# Fitting a minibinder to a helical patch on a CinA family protein

The minibinder covered a mostly helical surface on a CinA family protein from Haploplasma modicum. Hydrophobic side chains lay there alongside asparagines, lysines and aspartates, with nearby loops completing the site.

Target sequence: MKKVYNVLLNKNLTISFAESITGGYLSYSLVKNSGSSKVFMGSIISYNVFLKVSLLDVKLDLINKYGVVSEEVAISMARGLKAKINSDIQVAVTGNAGPTYEDNSDELVSYIAVLCKNQLYSYKHTYNSDRISNIKSIEKFIESKIVNILNDK

Starting binder, 72 residues: QRRRAYLRDESGKVANLQTSRSPKIRELRRLFYDDAEARALSFSEEGEFWVFNIRLGGEEYDLLMEKKPRSQ

This is the structural model for those sequences.
Amino acid sequence: MKKVYNVLLNKNLTISFAESITGGYLSYSLVKNSGSSKVFMGSIISYNVFLKVSLLDVKLDLINKYGVVSEEVAISMARGLKAKINSDIQVAVTGNAGPTYEDNSDELVSYIAVLCKNQLYSYKHTYNSDRISNIKSIEKFIESKIVNILNDK
Amino acid sequence: QRRRAYLRDESGKVANLQTSRSPKIRELRRLFYDDAEARALSFSEEGEFWVFNIRLGGEEYDLLMEKKPRSQ
């Protein structure tokens, strides 16, 4: 998240994360930059399904219908995060990294939602490596998307 | 593609949330799909199910939701 840190600092913007599979890795990747307190408000690590419901107000029917690894749940996580941590940008991620998968999918996948100035961006990212490499791949993908959003006005 | 889901009442009676023909369960299903009435109070796991203790229609139930969707 070094590139994200630099752009946020230049624009005087704040960010928060709703993490699941990344376990705090997105937050760490930002916080390791000196001075991150100026741009980082905090994060919710909604790893267990109950924390998505209780902390981020993700609806039980939404999880029942789409599963926790879905675009719809990623969007709901980002909206729930905004209600709790009203930063300029909210980023939510839900996915799997292997060696197993869920939600009737043979693919290793993450769904990412970004809320920025009342604009919603939604992404699907797939990978096929080991668990640690896949989590790192998610972080790099999200960094690229946030930088593009912020530089594209 | 909804995961299988069941309601368990205080007496331990279990009904299929999605398929039961009981008038009471049909009303609870409607309230659950609206999600304005469902509020998770606690959480546990029982084998292949997530178990949410919820308030639905003014009463408490255990919602048993399959962790994985059916393959068919």

All structures and binding outcomes here came from computer predictions, and none was measured.

In the starting model, the binder's strands covered target V49, F50 and L60, while its helix and N-terminal loop reached target D61 and N64. Each trial made replacements in the running best, initially this design. Residues below belong to the binder unless labelled as the target's.

## Trial 1: D35L and P69R

Helix residue D35 rested against target K59, and loop residue P69 against target N104. Predictions suggested that this variant may well bind far less tightly than the running best. It found no reliable pose, so neither replacement could be singled out.

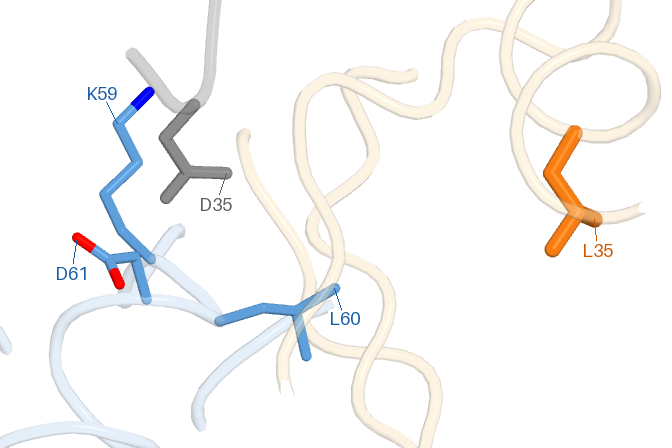
D35L overlaid on the earlier pose near target K59, L60 and D61, with the old side chain gray, the new one orange and target residues blue. Here and below, any dashes link polar atoms that lie close in one sampled model; some don't hold up in repeat predictions, and the text doesn't count them.

## Trial 2: F32L and I54L

F32, in the helix, lay across target L60, D61 and N64, while strand residue I54 grazed target L60. In this variant, predicted binding was far weaker than in the running best. No dependable complex emerged, perhaps because leucine could not replace the ring's broad face, though I54L may also have contributed.

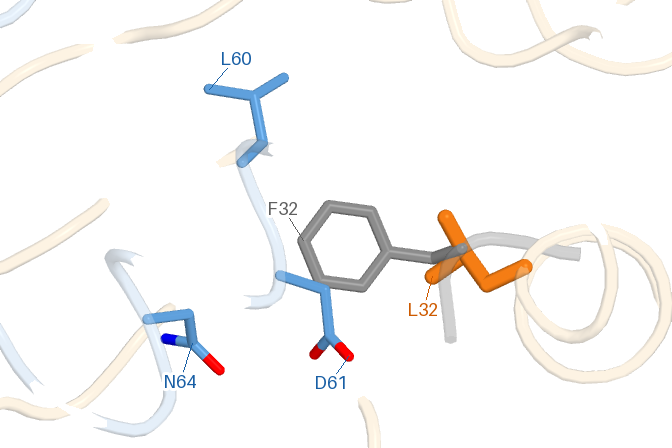
F32L overlaid on the earlier pose near target L60, D61 and N64.

## Trial 3: R3S and F52Y

Loop residue R3 made backbone hydrogen bonds with target N64 and a salt bridge with target D103. Strand residue F52 covered target V49, F50 and L60. The pair greatly weakened predicted binding, leaving the pose uncertain. Losing the charge or pushing a hydroxyl into a greasy patch could each explain that.

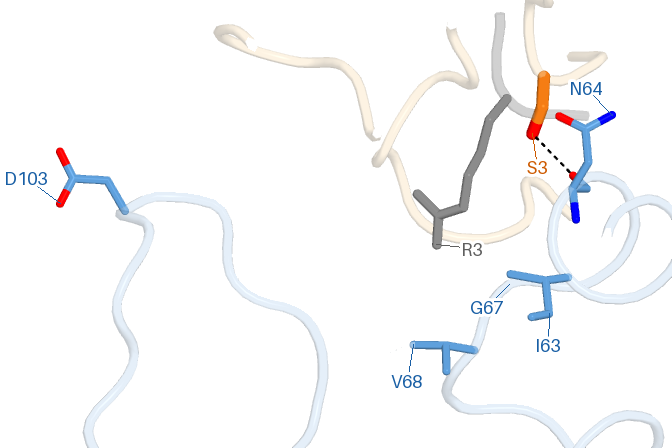
R3S near target N64, V68 and D103.

## Trial 4: R3E and D35E

R3 held target N64 and D103, and D35 touched target K59. Set against the running best, the variant was a weaker binder in the model. The pose shifted: E3 met target K65, E35 had no stable partner, and R2 lost its salt bridge to target D61. Charge reversal near target D103 was a plausible cause.

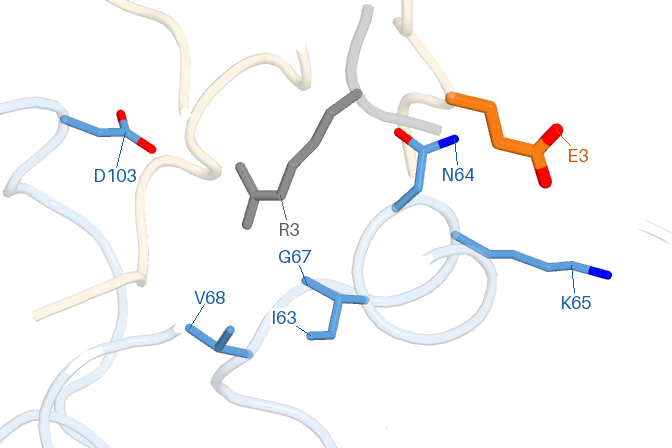
R3E near target N64, K65 and D103.

## Trial 5: E45R

Strand residue E45 only brushed target N48. Taken alone, E45R was predicted to bind about as tightly as the running best, and the starting design stayed. Arginine made the same faint contact, suggesting that charge mattered little here.

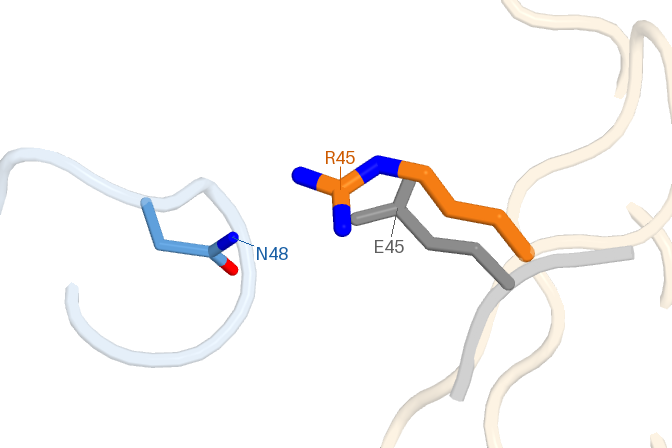
E45R beside target N48.

## Trial 6: P69F

P69 sat against target N104. In the P69F variant, predicted binding was stronger, and it became the running best. F69 merely grazed target K65, but Y33 now packed against target N64 and hydrogen-bonded to it, while R2 lost its bridge to target D61. The benefit therefore seemed indirect.

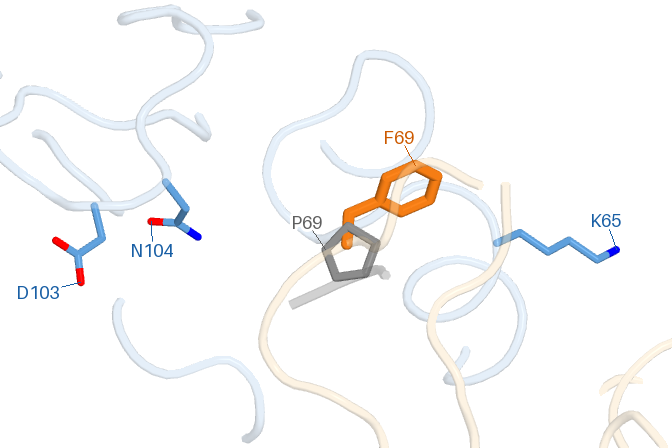
P69F near target K65, D103 and N104.

## Trial 7: F49Y and K68R

Strand residue F49 had no lasting target contact, and loop residue K68 skimmed target N104. Together the replacements weakened predicted binding. Y49 stayed unengaged, R68 settled against target N104, and R2 regained its salt bridge. However, Y33 let go of target N64, which may have outweighed those gains.

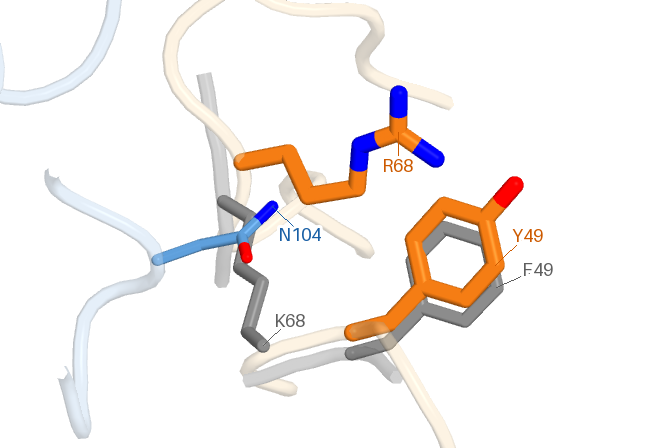
K68R and F49Y, with target N104.

## Trial 8: A5L and F32M

A5, on the first strand, brushed target N64, while F32 covered target L60 and D61. Against the running best, this was a much weaker binder in the model. L5 leaned on target N64, but Y33 lost that partner and M32 only grazed target D61. Flexible methionine was probably a poor substitute for a flat ring.

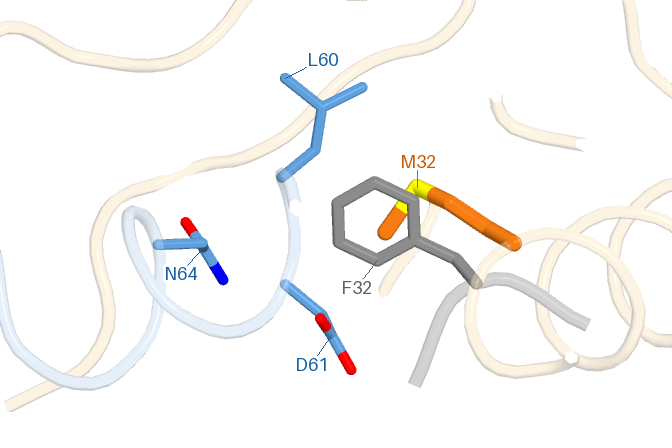
F32M near target L60, D61 and N64.

## Trial 9: R2L and M65N

Loop residue R2 lay against target K65, and strand residue M65 against target I63 and N64. By computation, this variant may well bind far less tightly than the running best. Its pose was unresolved. Short, polar asparagine may have lost methionine's packing, although R2L could share the blame.

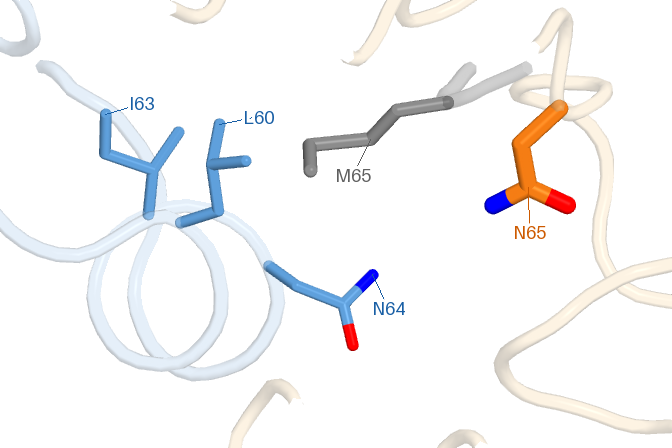
M65N overlaid on the earlier pose near target L60, I63 and N64.

## Trial 10: D35R and F69P

By now D35 had no consistent target contact, and F69 only skimmed target K65. Predicted binding was stronger in this variant, which became the running best. The restored proline brushed target N104, and R35 found no steady partner, so direct contacts did not explain the gain. Removing a negative charge in the neighbourhood of target D61 might have helped.

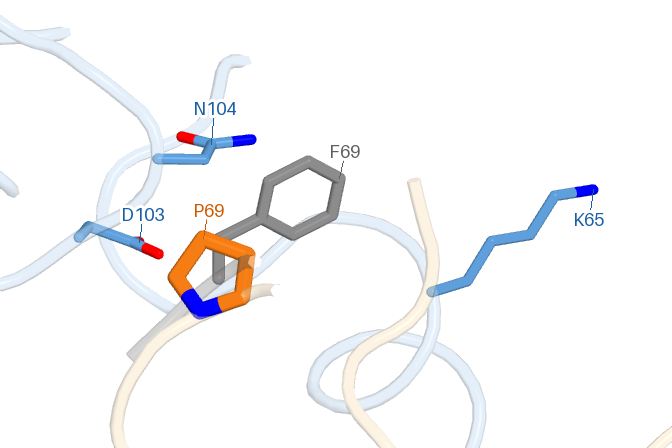
F69P near target K65, D103 and N104.

## Trial 11: R21P and R26E

Neither loop residue R21 nor helix residue R26 had a stable target contact. The pair sharply weakened predicted binding. Both positions remained off the interface, yet Y33 lost target N64 while R2 bonded to target D61 and N64. Proline may have distorted the loop and moved the helix.

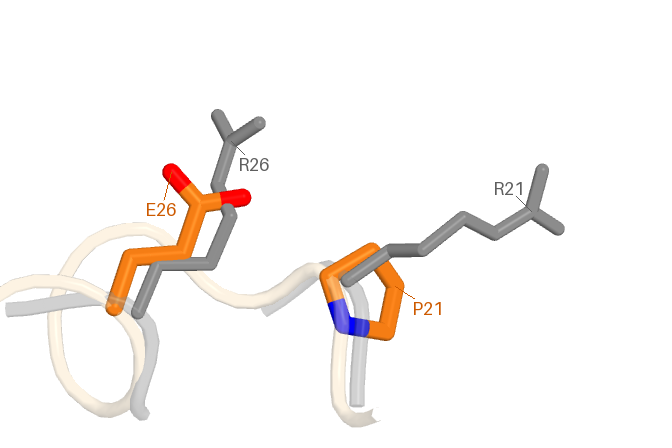
R21P and R26E, with no target residue close enough to draw.

## Trial 12: R26E and L31K

R26 and L31, both in the helix, lacked regular target contacts. The variant was a roughly equivalent binder in the model and was not kept. Neither new side chain engaged the target. Tolerance of R26E here pointed toward R21P as the previous trial's problem, without proving it.

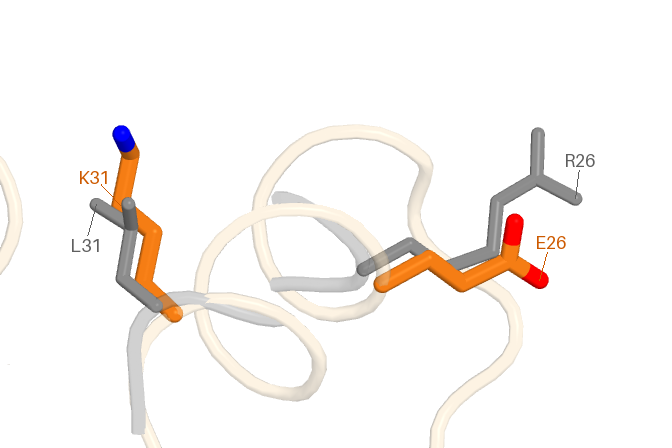
R26E and L31K, with no target residue close enough to draw.

## Trial 13: F32V and F52L

F32 covered target L60 and D61, and F52 covered target V49, F50 and L60. The prediction was that this variant may well bind far less tightly than the running best. No trustworthy pose remained, plausibly because two smaller side chains left target L60 poorly enclosed.

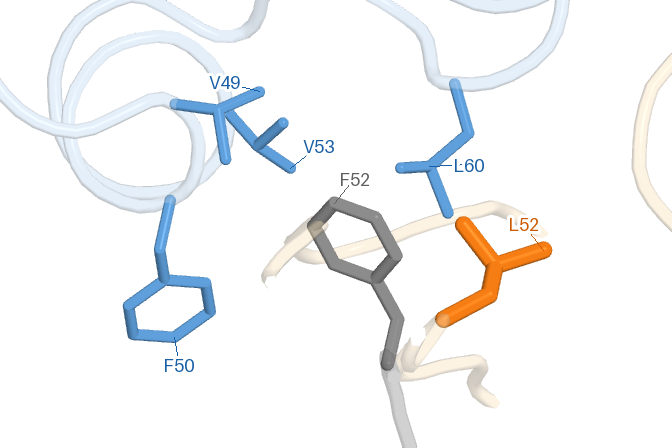
F52L overlaid on the earlier pose near target V49, F50, V53 and L60.

## Trial 14: A36E and S42V

Loop residue A36 lightly touched target K59 and D61, and strand residue S42 grazed target F50. In this variant, computed binding was far weaker than in the running best. Neither new residue kept those contacts, although R35 gained a salt bridge with target D61. These margins may prefer small side chains.

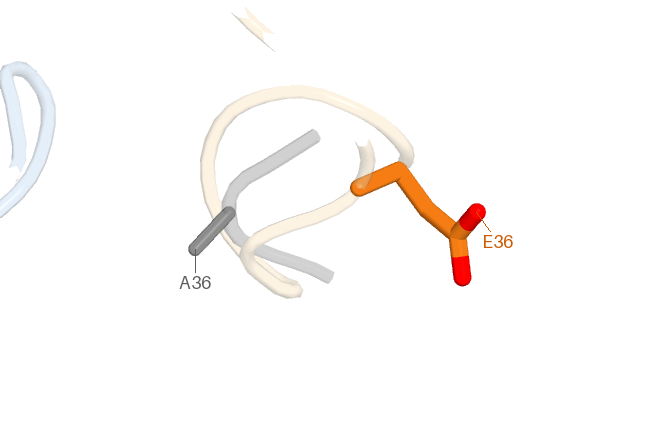
A36E with the old binder overlaid on the new pose, and no target residue close enough to draw.

## Trial 15: A40L and S42A

Strand residue A40 sat just within reach of target F50, V53 and L60, with S42 brushing target F50. The replacements greatly weakened predicted binding, and the binder could not be placed reliably. Leucine suited the patch chemically but may have been too bulky, and losing the serine hydroxyl could also have mattered.

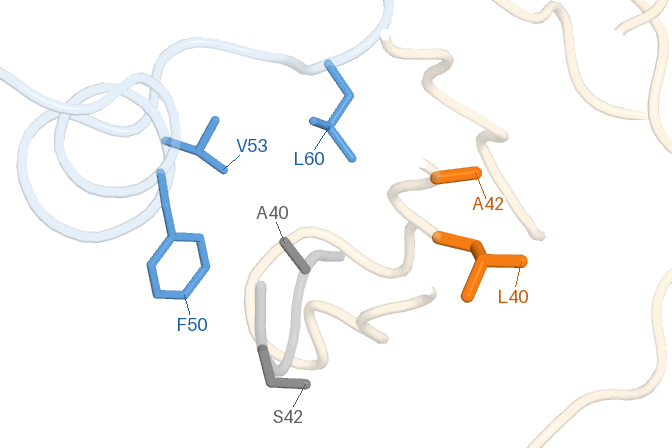
A40L and S42A overlaid on the earlier pose near target F50, V53 and L60.

## Trial 16: F32I and A38G

F32 rested on target L60 and D61, and loop residue A38 skimmed target L60. Compared with the running best, the variant was a far weaker predicted binder, with no convincing pose. Branched isoleucine may have fitted the ring's space poorly, while glycine may have loosened the loop.

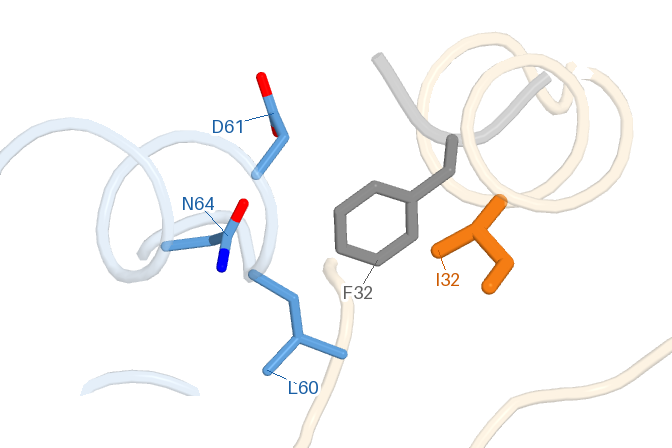
F32I overlaid on the earlier pose near target L60, D61 and N64.

## Trial 17: L41I

Strand residue L41 made glancing contact with target F50. Taken alone, L41I was predicted to bind far less tightly than the running best. I41 kept that light touch, but L63 lost its packing against target L60. Branching closer to the backbone may have disturbed how the sheet sat.

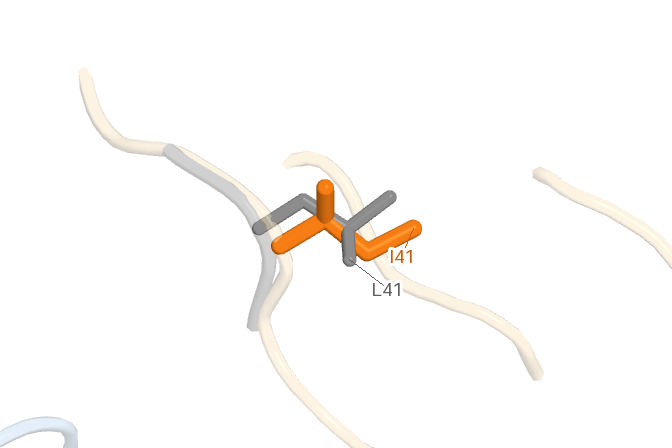
L41I, with no target residue close enough to draw.

## The overall best design

The best design came from trial 10: QRRRAYLRDESGKVANLQTSRSPKIRELRRLFYDRAEARALSFSEEGEFWVFNIRLGGEEYDLLMEKKPRSQ

Because position 69 had returned to proline, D35R was the only net replacement, yet predicted binding was far better than at the start. Its effect appeared indirect: R35 had no stable target contact, while Y33 now held target N64.

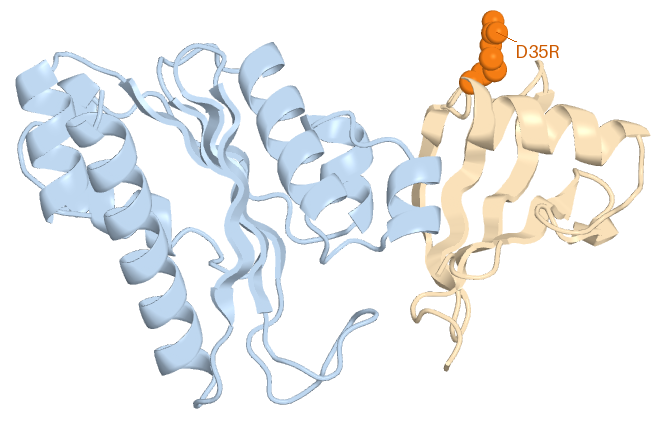
The final complex, with the target pale blue, the binder pale orange and the D35R side chain as orange spheres.

## What this target wants from a binder

The predictions favored a broad aromatic face over the target's hydrophobic patch. F43 and F52 covered target V49 and F50, W50 met target V49 and V68, and F32, F52 and L63 surrounded target L60. M65 added hydrophobic packing against target I63. Every variant that replaced F32, F52 or M65 fared far worse, although each carried two replacements. F43, W50 and L63 were never varied.

Target N64 was the main polar anchor, held by backbone hydrogen bonds from R3 and by Y33. The models also preferred arginine to aspartate at position 35, while extra salt bridges to target D61 did not guarantee a gain.

The predictions argued against isoleucine at 41 and, less certainly because the replacements were paired, against losing the interface rings, removing the positive charge at 3, enlarging the alanines at 36 and 40, or placing proline at 21.